Designing a helical minibinder against a Eubacteriales ferredoxin

The site on this Eubacteriales ferredoxin poses a problem of mixed chemistry. Its helices and a neighboring strand present leucines, isoleucines and valines among arginines, lysines and carboxylates. A binder has to cover the hydrocarbon while leaving the polar groups with a partner or with access to water.

Target sequence: MKTLAELAEIREKNKNKIALRHGLNNIRIVVGMGTCGIAAGARDVLGTFVDEINGTDLIETVTVTQSGCMGDCENEPVVQIIMPEKETVTYVHMNADKAKEVVSQHIKGGCPVAEYMKK

Starting binder, 71 residues in three helices: DKELERYKRIVKNLKENASESKLQIIFIVLDLIIMAIEELKEKGGKEAKKLIKKYEDLYEELVDVLLKIVN

A model of the two together, with the target as the first chain:
Amino acid sequence: MKTLAELAEIREKNKNKIALRHGLNNIRIVVGMGTCGIAAGARDVLGTFVDEINGTDLIETVTVTQSGCMGDCENEPVVQIIMPEKETVTYVHMNADKAKEVVSQHIKGGCPVAEYMKK
Amino acid sequence: DKELERYKRIVKNLKENASESKLQIIFIVLDLIIMAIEELKEKGGKEAKKLIKKYEDLYEELVDVLLKIVN
Repeated sequence: MKTLAELAEIREKNKNKIALRHGLNNIRIVVGMGTCGIAAGARDVLGTFVDEINGTDLIETVTVTQSGCMGDCENEPVVQIIMPEKETVTYVHMNADKAKEVVSQHIKGGCPVAEYMKK
Repeated sequence: DKELERYKRIVKNLKENASESKLQIIFIVLDLIIMAIEELKEKGGKEAKKLIKKYEDLYEELVDVLLKIVN
């Protein structure tokens, strides 16, 4: 089993390929993975987004990423949807089912899910 | 268990369509598997150890996919 250090070396060697590829993709899904977010279920949210994207043509136009803490812990899990030339949409209190709705309605349908947006 | 089945499905799809475009997803899933293993190690117990082995097998499978892409 490769260690975390060995994986980090492979990731570093390939970081330009990763950055160039995702710089060409126009939609970014960013899941906050701070300590409070992980405790509130951010791992399940991130895994759901990956699952929904990986098996579809969206893999070519959507980048799923993780970040550190994005805001106050009361709102976690937090997800940001970033599209070119549009305001970033921030979703709060996310879970796996809400992540599926965001993929269907917002990512595929172009229509932000107002109910889950940060106020 | 439910989480393991999600990652199995993702890894299967990655194996079928391995390419450099998948590198970010592969690293995310590797991180998710490691987090699941660490959580199970904290729980402990016989059932957790059995599940850890399944996650470790999947981890190695995904590492093999990664190495095919970068080598």

The structures here are computed rather than measured, so read every effect on binding as a prediction. Each candidate is made from the parent, the best design so far, and compared with it. Mutations always refer to the binder.

1. I34->H changes a residue in the binder's second helix that rests against target L4. The predicted outcome for engagement of the target is no change, and the parent stays. Histidine also meets target L4, which suggests that this contact does not need a purely aliphatic partner.

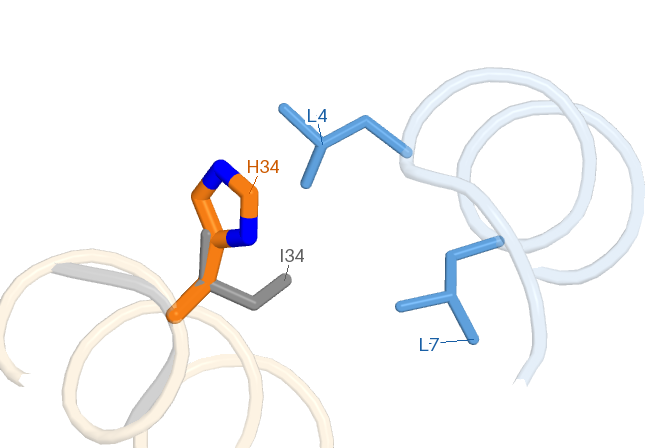
I34->H near target L4 and L7, with the old side chain in gray, the new one in orange and target residues in blue. Only one of the repeated predictions is pictured each time, with dashes for its possible hydrogen bonds; only those that persist from model to model count as bonds in the text.

2. Q24->N shortens a second-helix amide that touches target I18 and H22. The variant's modeled grip on the target tightens, and it becomes the parent. Asparagine lies against target T63 and hydrogen-bonds to the backbone of target V64. Elsewhere, binder R6 gains a salt bridge to target D51, binder S21 a hydrogen bond to target E60, and binder I28 a contact with target V50. Losing a methylene probably places the amide where it can pair with the target's strand.

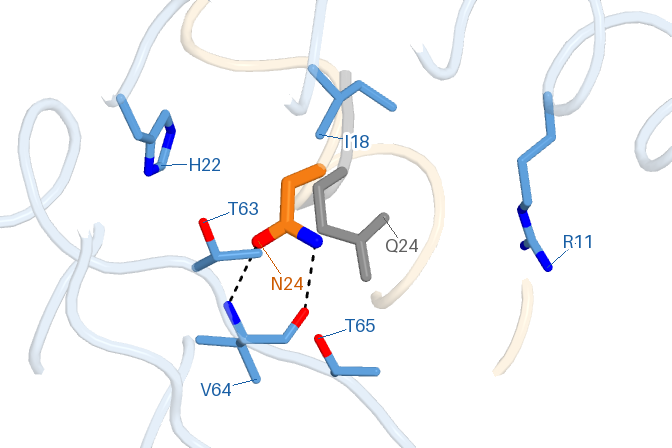
Q24->N among target I18, H22, T63 and V64.

3. N24->K + I25->E replaces that asparagine and the neighboring isoleucine, which contacts target V50 and I59. As a result, predicted affinity is lost, and the parent is kept. Lysine reaches target I18 and T65 but lacks the backbone hydrogen bond, while glutamate keeps only target I59. The contacts gained at binder R6, S21 and I28 also disappear. Either the missing bond or a charge beside hydrophobic residues could be responsible.

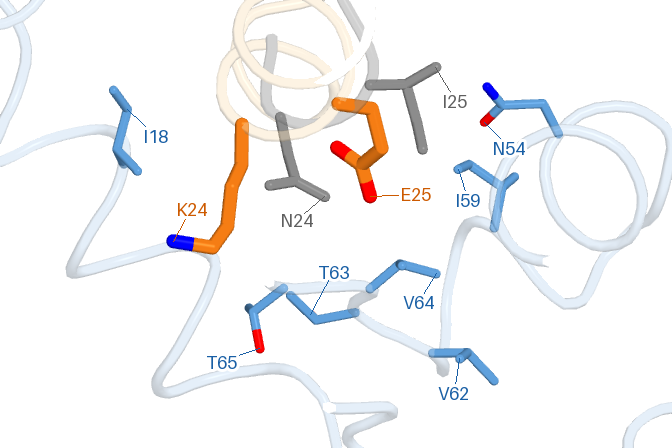
N24->K + I25->E with target I18, I59, V64 and T65.

4. E20->D shortens a second-helix acid that forms a salt bridge with target K17 and touches target R21. Upon this mutation, the complex is predicted to form as readily, so the parent stands. Aspartate only grazes those residues. The salt bridge seems to contribute little, as is common for ion pairs exposed to water.

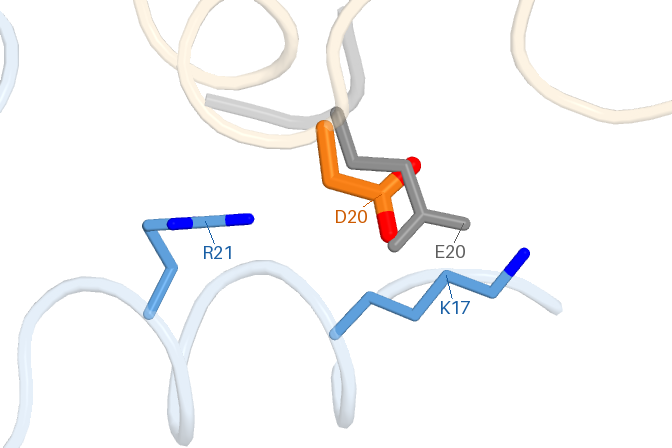
E20->D beside target K17 and R21.

5. I34->V trims the side chain that meets target L4. Introduced into the binder, it gives a computed affinity that is conserved, and it is not carried forward. Valine still reaches target L4, so isoleucine's extra carbon appears dispensable.

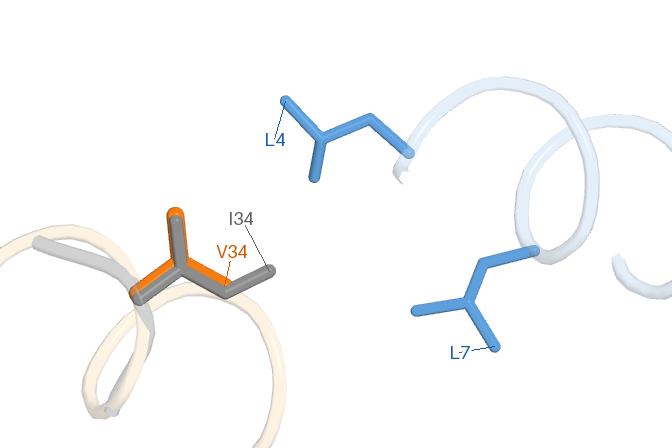
I34->V near target L4 and L7.

6. K22->Y replaces a second-helix lysine lying against target I59. The predicted outcome is an improvement, and this candidate becomes the parent. Tyrosine keeps that contact, and binder S21 now touches target I59 too. A broad, fairly rigid ring plausibly covers the isoleucine better than a flexible, charged chain does.

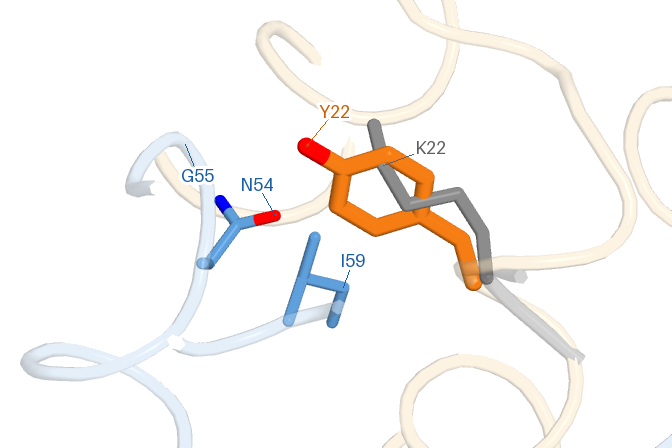
K22->Y with target N54, G55 and I59.

7. S21->K lengthens a second-helix residue that hydrogen-bonds to target R21 and E60 and touches target I59. The modeled grip neither tightens nor loosens, and serine stays. Lysine forms a salt bridge with target E60 and still meets target I59, but gives up target R21. One polar arrangement seems to have been traded for another of similar value.

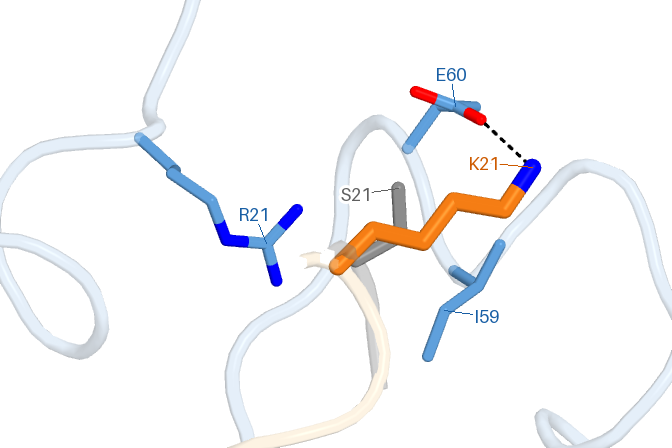
S21->K among target R21, I59 and E60.

8. E39->M + V70->F alters a second-helix glutamate paired with target R43 and a third-helix valine touching target N14. Predicted affinity is neither gained nor lost, and the parent is retained. Methionine lies along target R43 without a salt bridge, and phenylalanine reaches target I10 as well as N14, while binder L66 loses target I10. Both mutations may be neutral, or their effects may cancel.

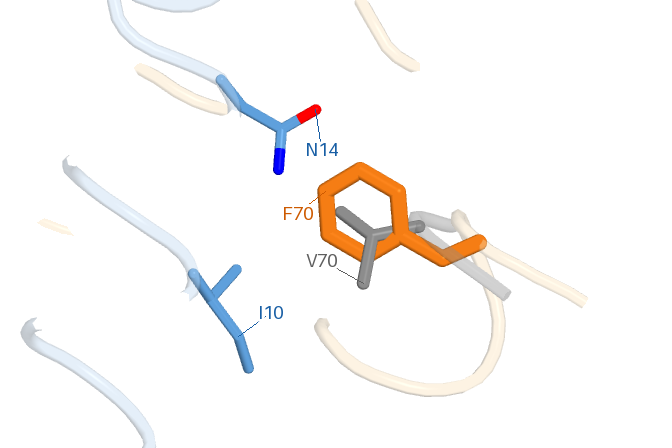
V70->F beside target I10 and N14.

9. R6->M + I25->N changes two helices. In the first, the arginine forms salt bridges with target D44 and D51, hydrogen-bonds to target T48 and touches target G47; in the second, the isoleucine contacts target V50 and I59. The complex is predicted to form more readily, and both mutations pass into the new parent. Methionine lies over target G47 and D51, asparagine keeps target V50, and binder I28 gains target V64. Methionine may cover the flat surface at the glycine without the cost of stripping water from a charge, but neither mutation can be credited alone.

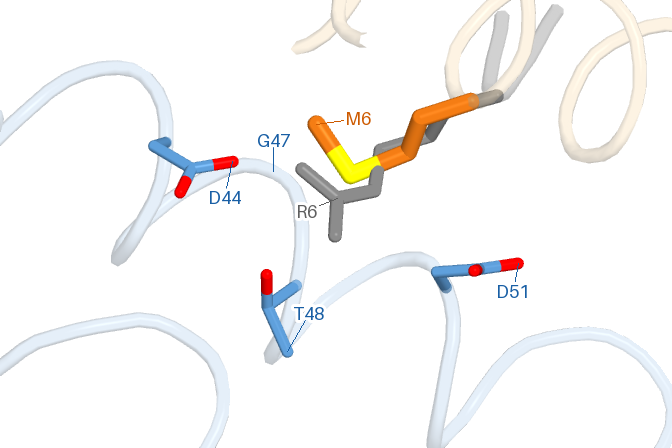
R6->M with target D44, G47, T48 and D51.

10. E39->D shortens the acid paired with target R43. It gives a predicted affinity that is conserved, and the parent stays. Aspartate keeps the salt bridge, probably because the long arginine can adjust to either partner.

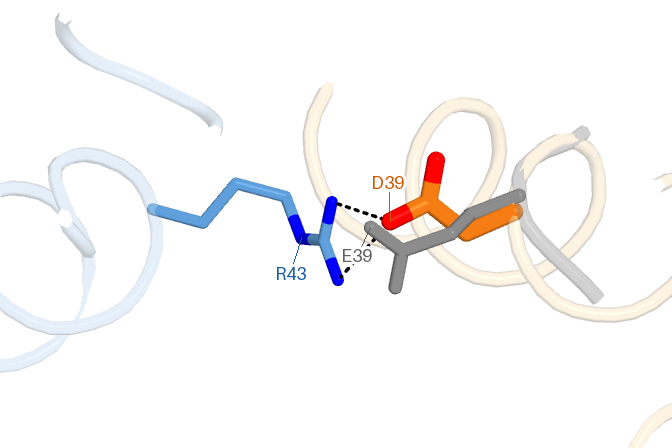
E39->D beside target R43.

11. I34->H places histidine opposite target L4 again, replacing isoleucine in the current parent. The computed outcome is no change, and isoleucine remains. Histidine keeps the contact, reinforcing the impression of a tolerant position.

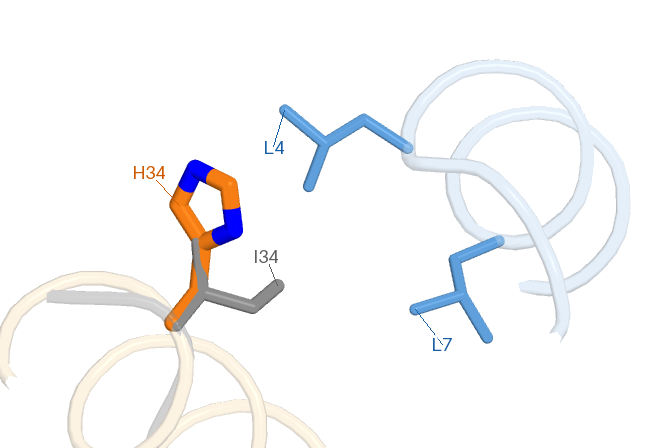
I34->H near target L4 and L7.

12. L32->W enlarges a second-helix residue seated against target R43 and L46. The modeled grip loosens sharply, and the parent is kept. Tryptophan retains those neighbors, adds target G47 and hydrogen-bonds to target Q66. However, binder D31 loses its own bond to target Q66, binder I28 loses target V50, and binder M6 loses target D51. The indole is probably too large for this space and unseats the surrounding residues, so its added contacts come at a high price.

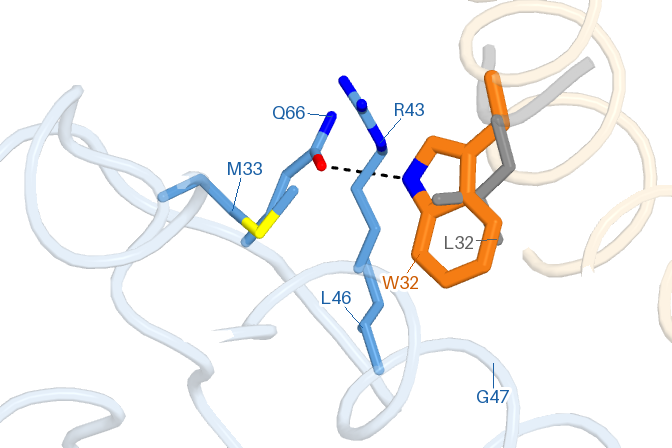
L32->W among target R43, L46, G47 and Q66.

13. N25->A removes the amide that lies against target V50. As a result, predicted affinity is lost, and asparagine stays. Alanine hardly reaches the valine, suggesting that this position needs enough bulk to fill the gap. Because isoleucine also made that contact, the result does not show that asparagine is better than the original residue.

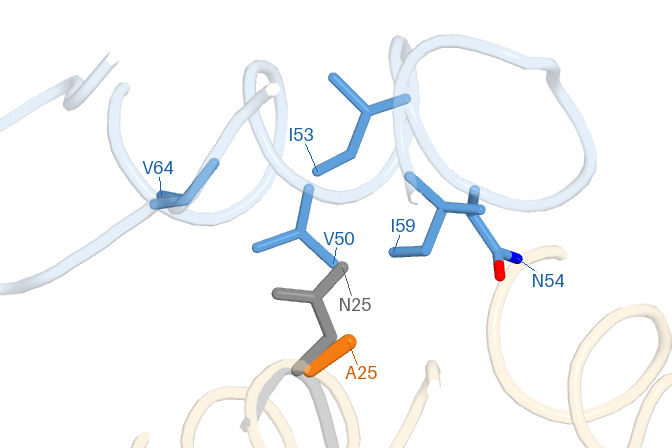
N25->A with target V50, I53, N54 and I59.

14. L14->I + S21->K changes a first-helix leucine touching target N54 and the serine that hydrogen-bonds to target R21 and E60. The complex is expected to form as readily, so neither mutation is kept. Isoleucine preserves the contact with target N54, while lysine pairs with target E60 and touches target R21 and I59. As before, that salt bridge brings no evident advantage over serine's hydrogen bonds.

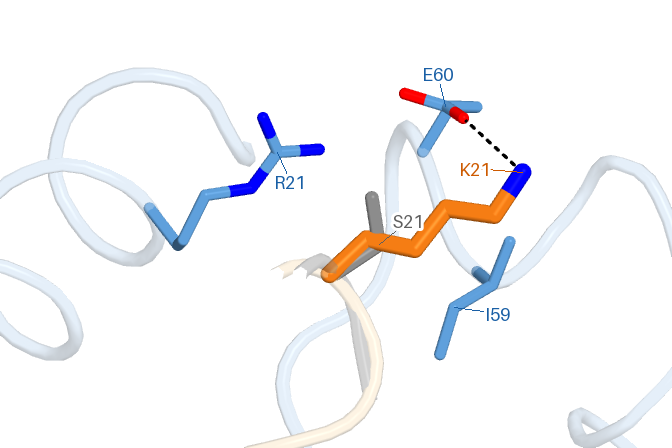
S21->K among target R21, I59 and E60.

15. I10->N + V63->W replaces a first-helix isoleucine against target V50 and D51 and a third-helix valine against target K2. Together they give a predicted affinity that is compromised, and the parent stands. Asparagine hydrogen-bonds to the backbone of target D51 but leaves target V50. Tryptophan spreads across target K2, E6, L7 and I10, while binder Y59 loses target L7 and binder E60 loses some contact with target M1. Lost hydrophobic cover, crowding by the indole, or both could explain the result.

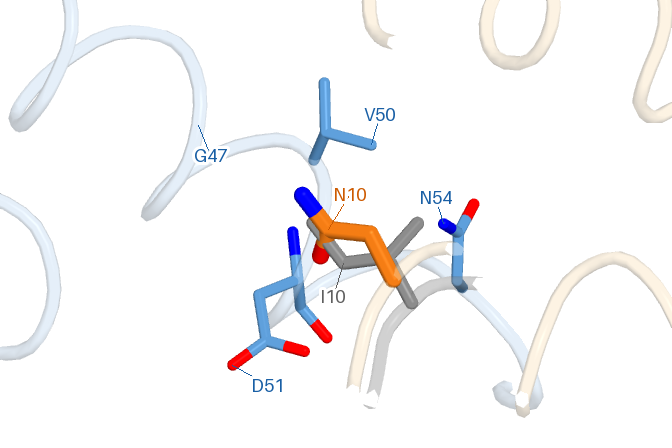
I10->N with target G47, V50, D51 and N54.

16. N24->Y replaces the asparagine that touches target I18 and hydrogen-bonds to the backbone of target V64. The predicted outcome is a loss, and the parent is retained. Tyrosine touches target I18, H22 and the strand from T63 to T65, but makes no backbone hydrogen bond. Glutamine and lysine lacked it too, which suggests that the bond matters more here than breadth of contact.

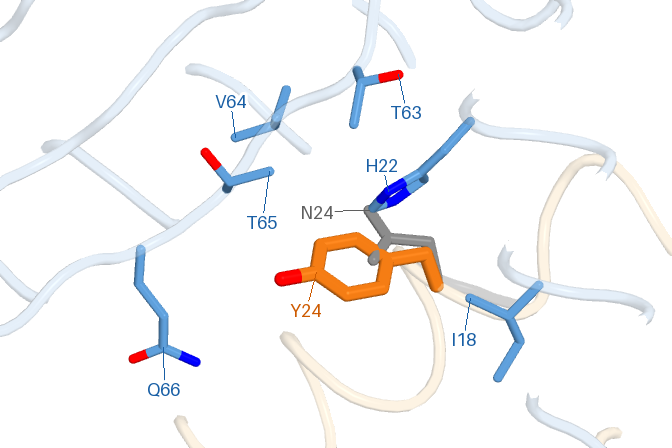
N24->Y among target I18, H22, T63, V64 and T65.

17. V70->M lengthens the residue near the binder's C terminus that touches target N14. The modeled grip loosens, and valine stays. Methionine reaches target I10 and N14, just as phenylalanine did in a candidate with no net change. The contacts do not explain this loss.

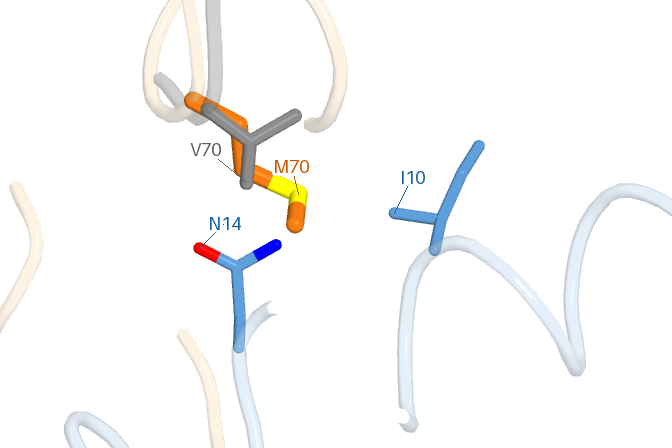
V70->M beside target I10 and N14.

18. D31->H replaces a second-helix acid that forms a salt bridge with target R11 and a hydrogen bond with target Q66. Predicted affinity is neither gained nor lost, and the parent remains. Histidine drops both interactions and touches target L4, while binder M35 gains target I38 and binder I37 gains target M1. These new nonpolar contacts may offset the polar ones lost.

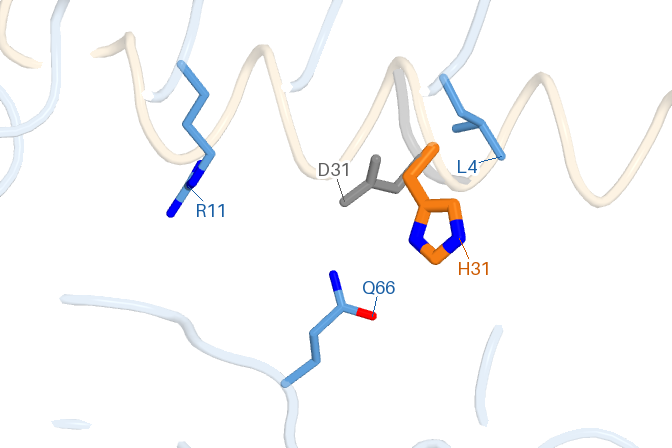
D31->H with target L4, R11 and Q66.

19. L23->K + L66->V changes a second-helix leucine against target K17 and I18 and a third-helix leucine against target I10. The complex is predicted to form far less readily, and the parent is kept. Lysine shifts to hydrogen-bond with target N14, and valine makes no lasting contact with the target. Binder F27 also loses target I18, and binder E20 loses contact with target K17. Uncovering both target isoleucines is a likely cause, perhaps worsened by a positive charge near target K17, but the two mutations' shares cannot be separated.

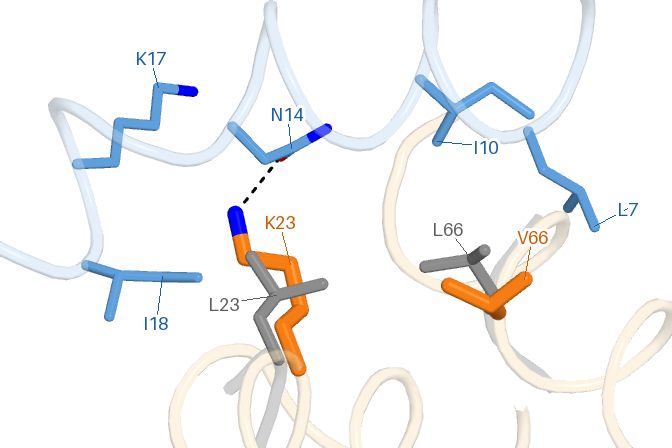
L23->K + L66->V with target I10, N14, K17 and I18.

The best design overall is candidate 9, which carries R6->M + K22->Y + Q24->N + I25->N. It is predicted to bind far better than the starting design, and its interface is modeled with confidence.

Final sequence: DKELEMYKRIVKNLKENASESYLNNIFIVLDLIIMAIEELKEKGGKEAKKLIKKYEDLYEELVDVLLKIVN

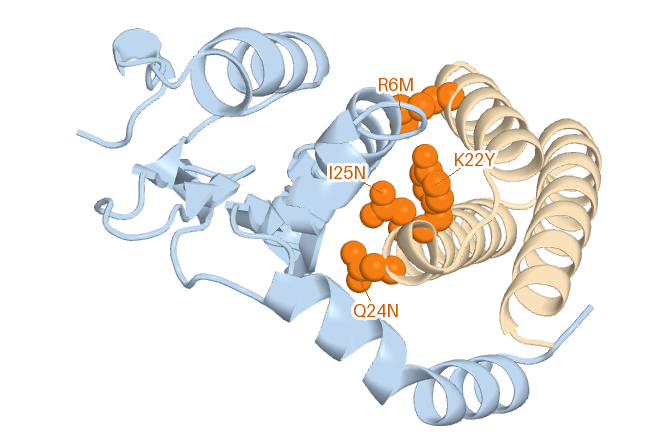
The whole final complex, with the target in pale blue, the binder in pale orange and side chains that differ from the start as orange spheres.

The predictions favor a binder whose second helix fits the target closely. The clearest preferences are asparagine at binder position 24, bonded to the backbone of target V64; tyrosine over lysine at 22, against target I59; leucine over tryptophan at 32, beside target L46; and more bulk than alanine at 25, against target V50. Binder F27 and I28 add hydrophobic cover, though neither is mutated here. Paired mutations give weaker support for methionine at binder position 6, isoleucine at 10, leucines at 23 and 66, and valine at 63.

Binder positions 20, 21, 31, 34 and 39 tolerate the substitutions tried, and adding or removing a salt bridge there makes little predicted difference. The models argue against oversized side chains at binder positions 24 and 32, methionine at 70 and, more tentatively, new charges at 23 and 25. They favor keeping the target's hydrophobic residues covered and its strand backbone paired, using side chains that fit without displacing their neighbors.